A nanobody against a bacterial cupin

The target, a bacterial cupin: MATHFTVPHAHFTTGMSVYPVGEGAPMHKHNCDEQVTLLEGTGECEIGGVITPLAYLDSTYIPAGIFHCFRNMGTTPMRILWVYDTVRVTRTFAADGIEVEHLSPADLMGNALSQ

The starting nanobody: QVQLVESGGGSVQAGGSLRLSCAASGSISSIKTMAWFRQAPGKGREGVAVIDDKSYYADAVKGRFTISQDNAKNTLYLQMNSLKPEDTAMYYCAAVVIESSFGLYYFIYIEQYWGQGTQVTVSS

A model of the two together, with the target as the first chain:
């Protein structure tokens, strides 16, 4: 299922992620700019080495190429809304430096994988 | 909602084998992919193996570990052969639900689910 192909002429990709307590997005960077807004729960982000707590409706702007992560440090699920300013999104994980396509198996695992 | 329960962990000497199981229940038809992760003491959690259409492995386990699912996709397995002390970790089952809407707009929903973990200890 390739959502970036379901809207002809789309210029961005949007969605949401829900993280259980203690989980989050691992340290990574994108080929595009990203905005992330906290919709539920609490948490923190680390963007370019700066850690900032997040509360309801706090929004972040993350330029392409800047390493970042989001962590649920609260006691309830953390829900974030994200927008990427491109239709073909990639993630490059800090752990291995490998660029992968958004939603691919390696993207979901956060580290390099091979058959 | 998805619930994941691991089993099959334990202690084994180097060169031995273990088979981990992960039982999935609840809204399992929504699961996009399933995976095994591990976390050694003092280290970050890392992906070990993932299965969807194909199976993918971290380099450290390739050729020694095999991920598989039953036909109903409600049980995930990890066959671990030729175990090394470096494989000592808490092993977690994970499932990722990905949903998307069609029609007037697109929207991606991603939710991860984790089991409680099962300890694997490999002594030299």
């Amino acid at each position: 299922m390739a959502t970036h192909f379901t809207v002809p002429h789309a210029h961005f990709t949007t969605g949401m992620s829900v993280y259980p307590v203690g989980e989050g997005a691992p340290m990574h960077k994108h080929n595009c700019d990203e905005q992330v807004t906290l919709l539920e729960g609490t948490g923190e982000c680390e963007i370019g080495g700066v850690i900032t707590p997040l509360a309801y409706l706090d929004s972040t702007y993350i330029p392409a190429g800047i390493f970042h992560c989001f962590r649920n440090m609260g006691t309830t699920p953390m829900r974030i809304l994200w927008v990427y300013d491109t239709v073909r999104v990639t993630r490059t994980f800090a752990a291995d430096g490998i660029e992968v396509e958004h939603l691919s198996p390696a993207d979901l695992m956060g580290n390099a994988l091979s058959q | 909602q998805v619930q994941l329960v691991e089993s099959g962990g334990g202690s084994v000497q180097a060169g031995g084998s273990l088979r981990l199981s992960c039982a999935a229940s609840g809204s399992i038809s929504s699961i996009k992919t399933m995976a095994w992760f591990r976390q050694a003491p003092g280290k970050g959690r890392e992906g070990v193996a993932v299965i969807d259409d194909k199976s993918y492995y971290a380099d450290a386990v390739k050729g020694r570990f095999t991920i598989s699912q039953d036909n109903a996709k409600n049980t995930l397995y990890l066959q671990m052969n030729s175990l090394k002390p470096e494989d000592t970790a808490m092993y977690y089952c994970a499932a990722v639900v990905i949903e998307s809407s069609f029609g007037l707009y697109y929207f991606i929903y991603i939710e991860q689910y984790w089991g409680q973990g099962t300890q694997v200890t490999v002594s030299s």

The site combined a target strand running from Thr13 to Val18, the nearby Leu81 and Trp82, and a stretch of helix and loop from His102 to Gln115. The nanobody's CDR3 paired with the strand through backbone hydrogen bonds, while its CDR1, CDR2 and framework met the helix and tail. Residues are numbered sequentially along each chain, without an antibody numbering scheme. All structures, and every verdict on whether a swap helped binding, came from computation rather than measurement.

Trial 1. Serine 55 to asparagine, tyrosine 106 to glycine, phenylalanine 107 to glycine and isoleucine 108 to proline together reduced predicted binding relative to the starting design. The glycines gave up aromatic packing against the target, including Thr13 to Met16 and Leu81. Proline, which has no backbone NH, lost the hydrogen bonds to target Thr14 and Met16, and the binder shifted. The damage probably lay in this CDR3 segment.

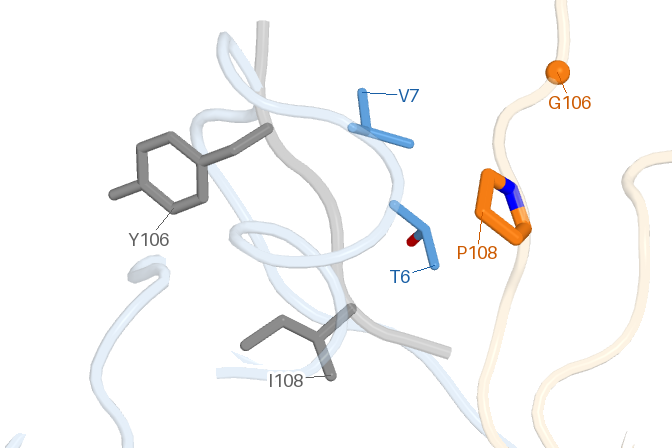
Isoleucine 108 to proline and tyrosine 106 to glycine near target Thr6 and Val7, with the old binder laid onto the new pose (old side chains gray, new orange, target residues blue). The close-ups each come from a single predicted structure, whose polar contacts are dashed; the text follows the consensus of the predictions, so the two can differ.

Trial 2. With tyrosine 56 to histidine, phenylalanine 102 to valine and isoleucine 110 to glycine, predicted binding was sharply reduced. The variant could not be placed reliably. Binder Tyr56 had rested on target Pro105 and Leu113 to Gln115, and binder Ile110 on target Ser17, Trp82 and Leu103, so smaller residues may have weakened both regions.

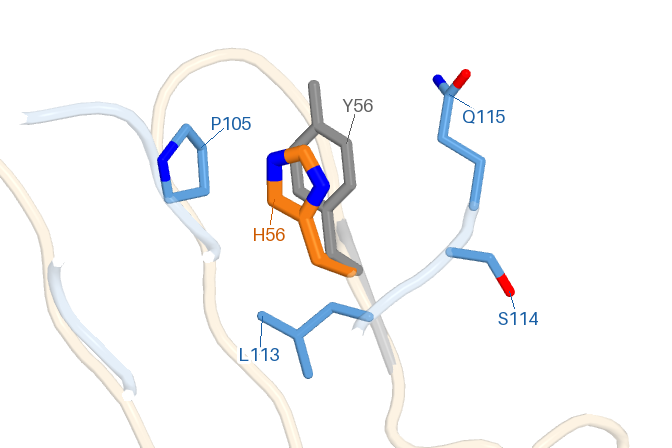
Tyrosine 56 to histidine beside target Pro105 and Leu113 to Gln115, with the variant laid onto the earlier pose.

Trial 3. Isoleucine 98 to leucine left predicted binding essentially unchanged, and the starting design remained the current lead. The CDR3 side chain moved from target Leu108 to Leu103, while binder Val96 settled against target Leu108. One hydrophobic arrangement apparently substituted for another.

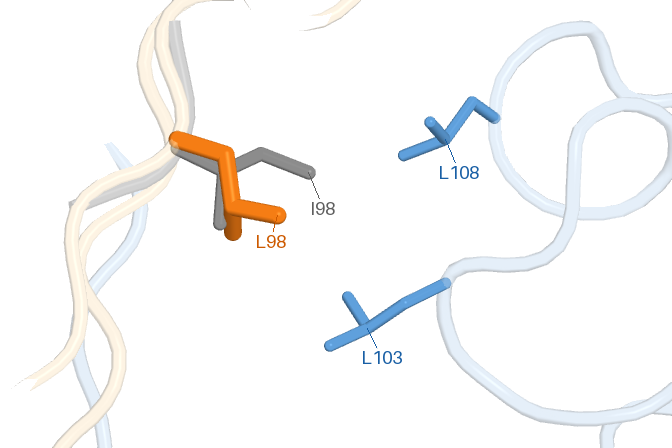
Isoleucine 98 to leucine, with target Leu103 and Leu108.

Trial 4. Isoleucine 98 to phenylalanine, serine 100 to leucine, tyrosine 105 to lysine and glutamate 111 to aspartate greatly reduced predicted binding. No dependable pose emerged. A ring may have crowded target Leu108, or the shorter aspartate may have fallen short of target Val18, but these CDR3 effects could not be separated.

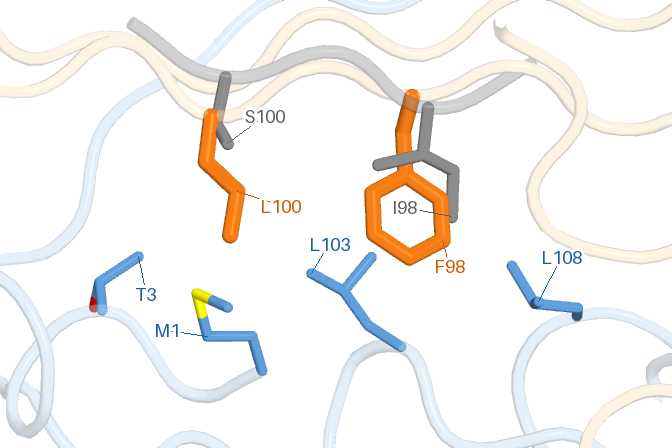
Serine 100 to leucine and isoleucine 98 to phenylalanine, with target Met1, Thr3, Leu103 and Leu108.

Trial 5. After phenylalanine 102 to histidine, predicted binding was about the same, and the swap was not kept. The CDR3 phenylalanine had lain against target Met1, whereas histidine found no lasting partner. That contact with the target's terminus seemed dispensable.

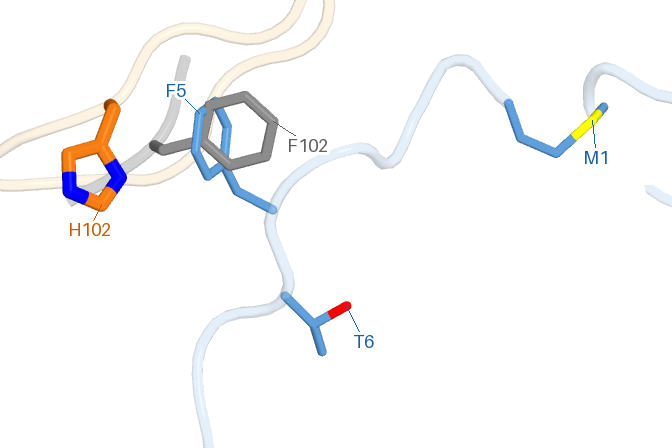
Phenylalanine 102 to histidine, with target Met1, Phe5 and Thr6.

Trial 6. Valine 96 to alanine, isoleucine 98 to lysine, serine 100 to arginine and phenylalanine 102 to glutamine left predicted binding much reduced. The binding geometry became uncertain. Shrinking one nonpolar side chain and introducing a charge beside target Leu108 plausibly spoiled a hydrophobic patch.

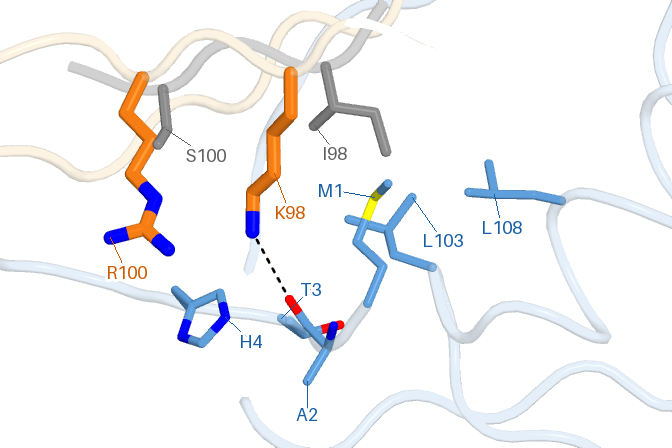
Isoleucine 98 to lysine and serine 100 to arginine, with target Met1 to His4, Leu103 and Leu108.

Trial 7. Serine 101 to aspartate improved predicted binding, and the variant became the current lead. Neither residue touched the target consistently, and binder Val50 lost its packing on target Leu113. The contacts did not explain the gain from this CDR3 swap.

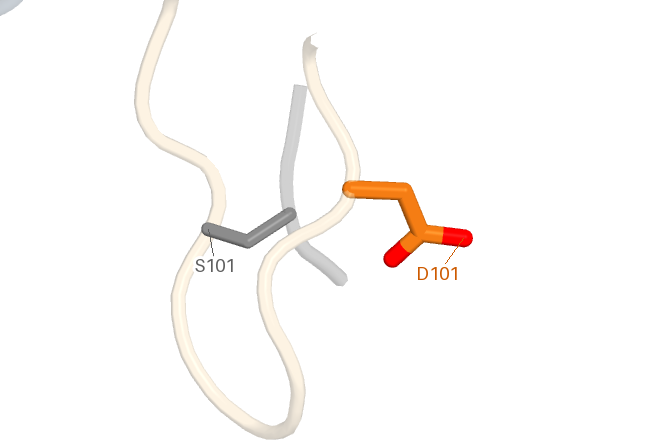
Serine 101 to aspartate, with no target residue close enough to be drawn.

Trial 8. Valine 96 to isoleucine, phenylalanine 102 to tyrosine and glutamine 112 to tyrosine improved predicted binding, and all were carried forward. In a shifted pose, the longer Ile96 packed on target Leu108, which valine had only grazed. Binder Tyr112 hydrogen-bonded to that leucine's backbone, replacing glutamine's packing on target Tyr19 and Pro20, while binder Tyr102 had no stable partner. A closer hold on the helix may have outweighed contacts lost elsewhere.

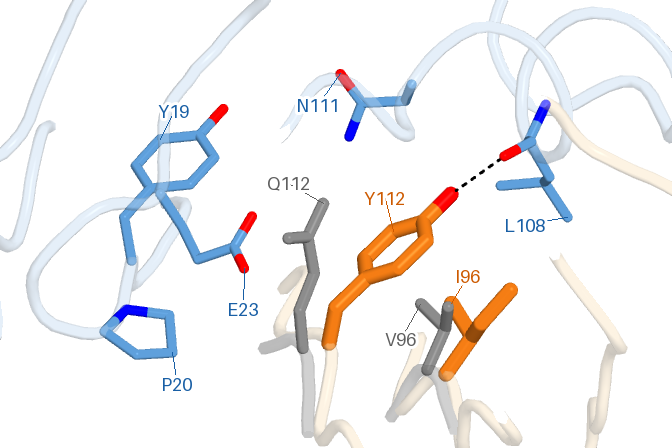
Glutamine 112 to tyrosine and valine 96 to isoleucine, with target Tyr19, Pro20, Leu108 and Asn111.

Trial 9. Valine 50 to isoleucine, isoleucine 108 to tryptophan and glutamate 111 to isoleucine strongly reduced predicted binding. Binder Ile50 additionally reached target Leu108, and the tryptophan kept its predecessor's contacts. However, binder residues 109 and 111 lost their packing on target Val18, and residue 110 lost its backbone bond there. This suggested that one end of the strand pairing had frayed.

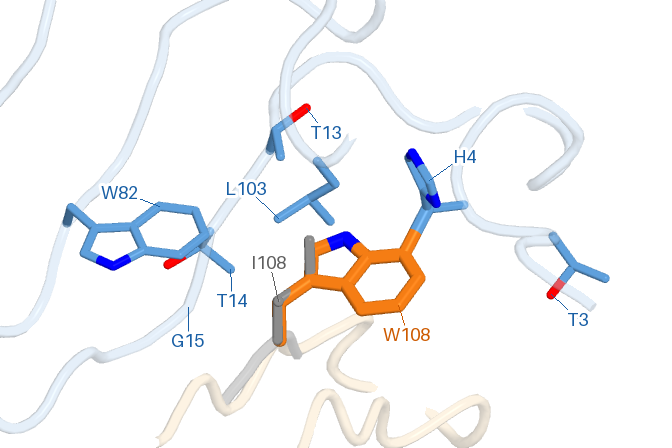
Isoleucine 108 to tryptophan, with target Thr13 to Gly15, Trp82 and Leu103.

Trial 10. Isoleucine 110 to leucine improved predicted binding and gave a new lead. The residue retained its backbone bonds to target Met16 and Val18 but stopped packing on target Trp82 and Leu103. Framework Gly47 gained a backbone bond to target Met109. Leucine's different branching may have let the binder seat better, although the local contacts alone did not show why.

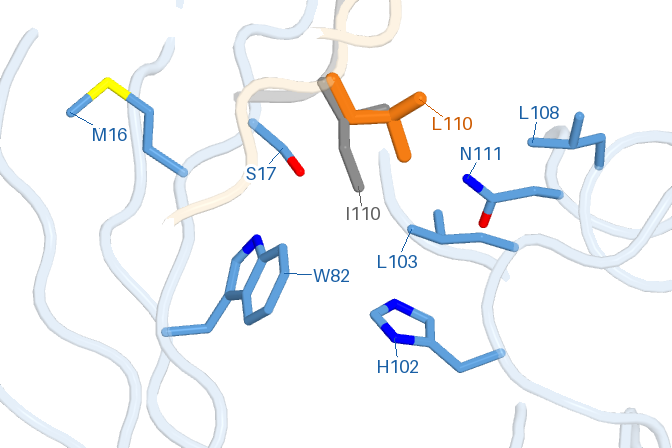
Isoleucine 110 to leucine, with target Met16, Ser17, Trp82, Leu103 and Leu108.

Trial 11. Isoleucine 96 to valine, aspartate 101 to tyrosine, isoleucine 108 to lysine and glutamate 111 to threonine reduced predicted binding severely. No trustworthy complex was obtained. The set removed the helpful aspartate and put a charge where isoleucine had packed against target Trp82 and Leu103; either could have contributed.

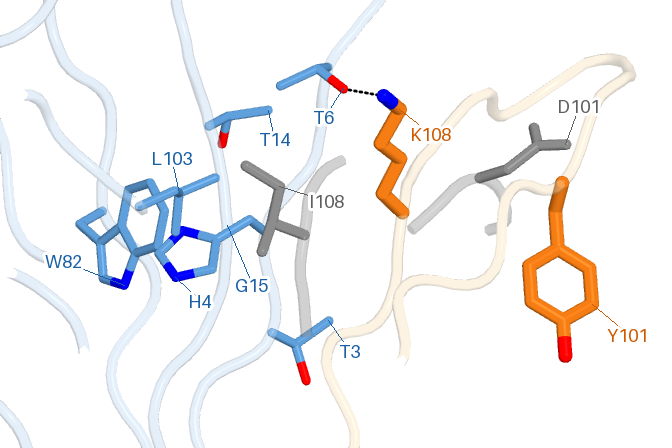
Isoleucine 108 to lysine and aspartate 101 to tyrosine, with target Thr3, Thr14, Trp82 and Leu103.

Trial 12. Predicted binding improved with threonine 33 to isoleucine, valine 50 to phenylalanine, isoleucine 98 to leucine and tyrosine 106 to proline, and all entered the current lead. The pose shifted, and Phe50 in CDR2 covered target Leu108 and Leu113 as well as Pro105 and Met109. Binder Leu98 moved to target Leu103, binder Pro106 lay against target Val7, and Ile33 in CDR1 only brushed the helix. Broader hydrophobic coverage was a likely benefit, though no single swap could be credited.

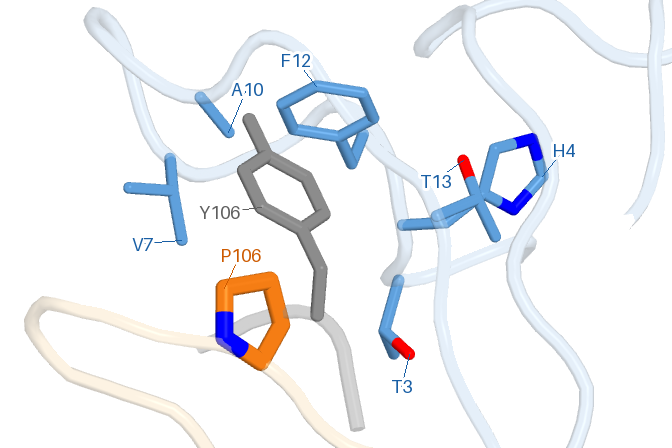
Tyrosine 106 to proline, with target Val7, Ala10, Phe12 and Thr13.

Trial 13. Isoleucine 96 to leucine, leucine 104 to tyrosine, tyrosine 105 to arginine and tyrosine 109 to phenylalanine greatly reduced predicted binding. The model gave no reliable placement. Of these CDR3 residues, Ile96 had packed on target Leu108 and Tyr109 on target Met16 and Val18. Both replacements were conservative, and the cause remained unclear.

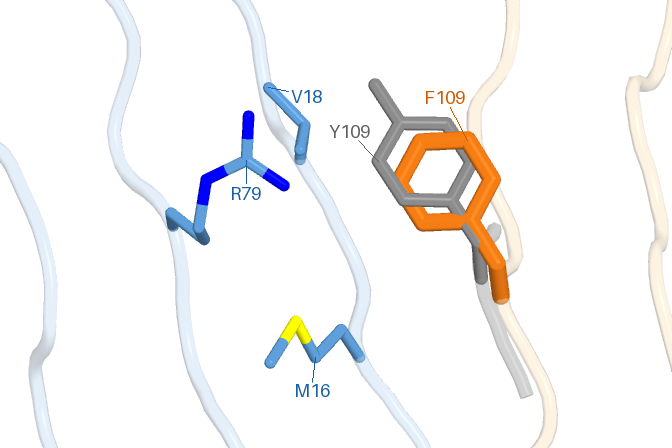
Tyrosine 109 to phenylalanine, with target Met16, Val18 and Arg79.

Trial 14. Tyrosine 112 to phenylalanine sharply reduced predicted binding. Without its hydroxyl, the residue lost the hydrogen bond to the backbone of target Leu108, instead packing on target Tyr19 and making a backbone bond to Val18. Binder Leu98 also left target Leu103. As this swap was made alone, it pointed to the hydroxyl as an anchor between CDR3 and the helix.

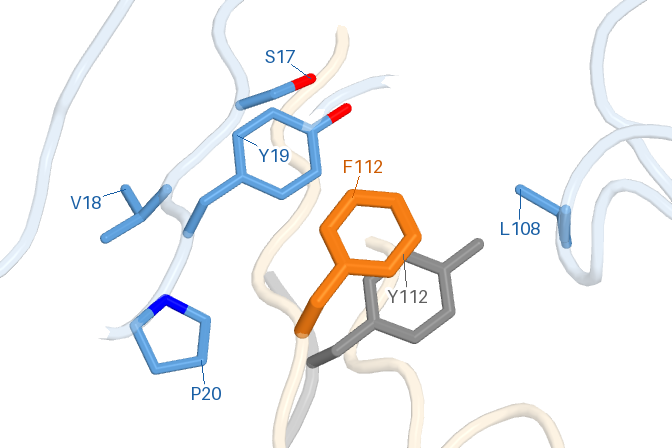
Tyrosine 112 to phenylalanine, with target Val18, Tyr19, Pro20 and Leu108.

Trial 15. Under tyrosine 102 to phenylalanine, isoleucine 108 to asparagine, tyrosine 109 to asparagine and leucine 110 to valine, predicted binding was heavily reduced. The backbone pairing survived, and binder Asn108 even added a hydrogen bond to target Thr14. Yet binder Asn109 lost tyrosine's packing on target Met16 and Val18, and in the shifted pose binder Val110 and Phe50 no longer packed on target Leu108. Hydrogen bonding apparently could not replace nonpolar coverage.

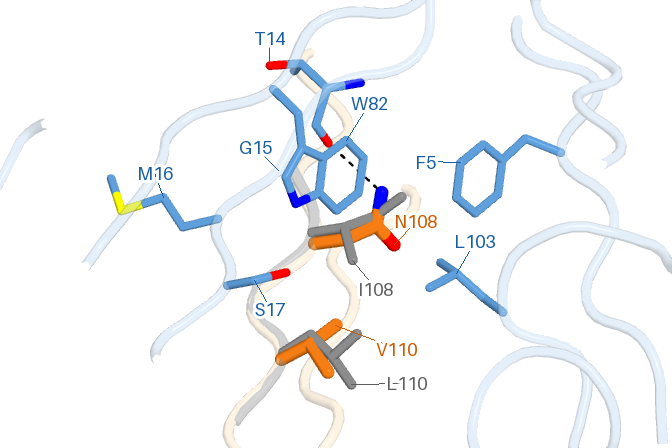
Isoleucine 108 to asparagine and leucine 110 to valine, with target Thr14 to Ser17, Trp82 and Leu103.

Trial 16. Proline 106 to tyrosine, isoleucine 108 to glycine, leucine 110 to histidine and tyrosine 112 to leucine left predicted binding far weaker. No pose could be assigned with confidence. The swaps removed both the side chain against target Trp82 and the hydroxyl bonded to target Leu108, probably undermining CDR3 at separate points.

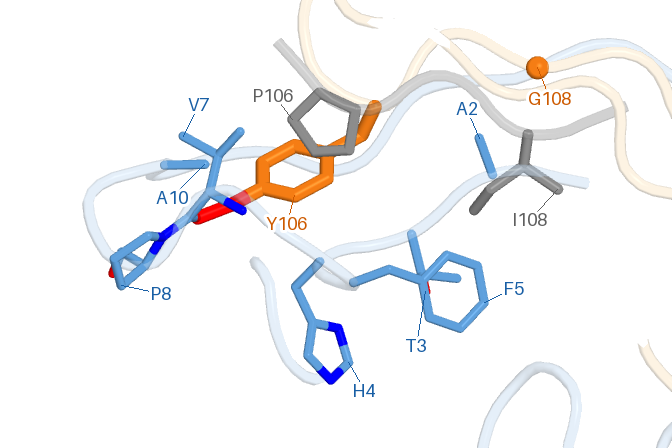
Proline 106 to tyrosine and isoleucine 108 to glycine, with target Thr3, Phe5, Val7 and Pro8.

Trial 17. Serine 100 to histidine, tyrosine 102 to serine and leucine 104 to tyrosine reduced predicted binding. None of the original CDR3 residues had a persistent partner, whereas binder His100 packed on target Phe5 and binder Tyr104 grazed target Val7. These added contacts did not account for the decline.

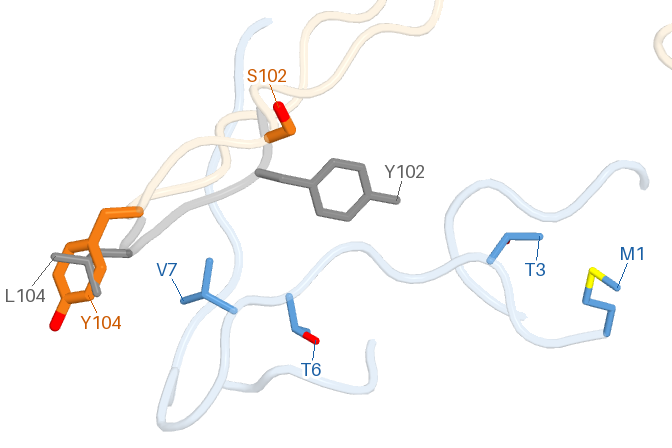
Leucine 104 to tyrosine and tyrosine 102 to serine, with target Met1, Thr3, Thr6 and Val7.

The best design came from trial 12 and retained the swaps of trials 7, 8 and 10. Its predicted binding was greatly improved over the start, with a confidently modelled interface.

Its sequence: QVQLVESGGGSVQAGGSLRLSCAASGSISSIKIMAWFRQAPGKGREGVAFIDDKSYYADAVKGRFTISQDNAKNTLYLQMNSLKPEDTAMYYCAAIVLESDYGLYPFIYLEYYWGQGTQVTVSS

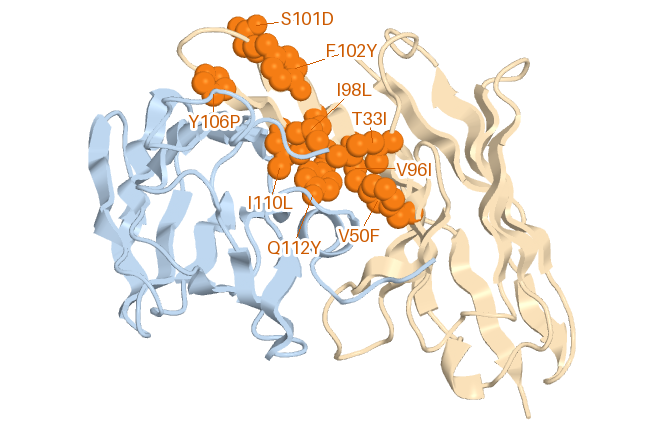
The final complex, with the target pale blue, the binder pale orange and side chains that differ from the start as orange spheres.

Against this target, the predictions favored backbone pairing of binder residues 108 and 110 with target Thr14, Met16 and Val18. Binder Phe107, Ile108, Tyr109 and Leu110 supplied aromatic and aliphatic packing around that pairing, with Glu111 beside target Val18. The target's helical region was best met by a large hydrophobic side chain at binder position 50, aliphatic ones at 96 and 98, and tyrosine at 112, whose hydroxyl had the clearest single-swap support. Binder Tyr56, Tyr57 and Lys62 held the target's tail, and framework Arg45 formed a salt bridge with target Glu23. Aspartate was favored at binder position 101 for reasons unseen, while 102 allowed some variation.

The predictions argued against removing the hydroxyl at binder position 112. They also disfavored glycine, proline or polar replacements in the strand-pairing segment, tryptophan at 108, lysine at 98 and replacement of Glu111, although these were tested only in combination with other swaps.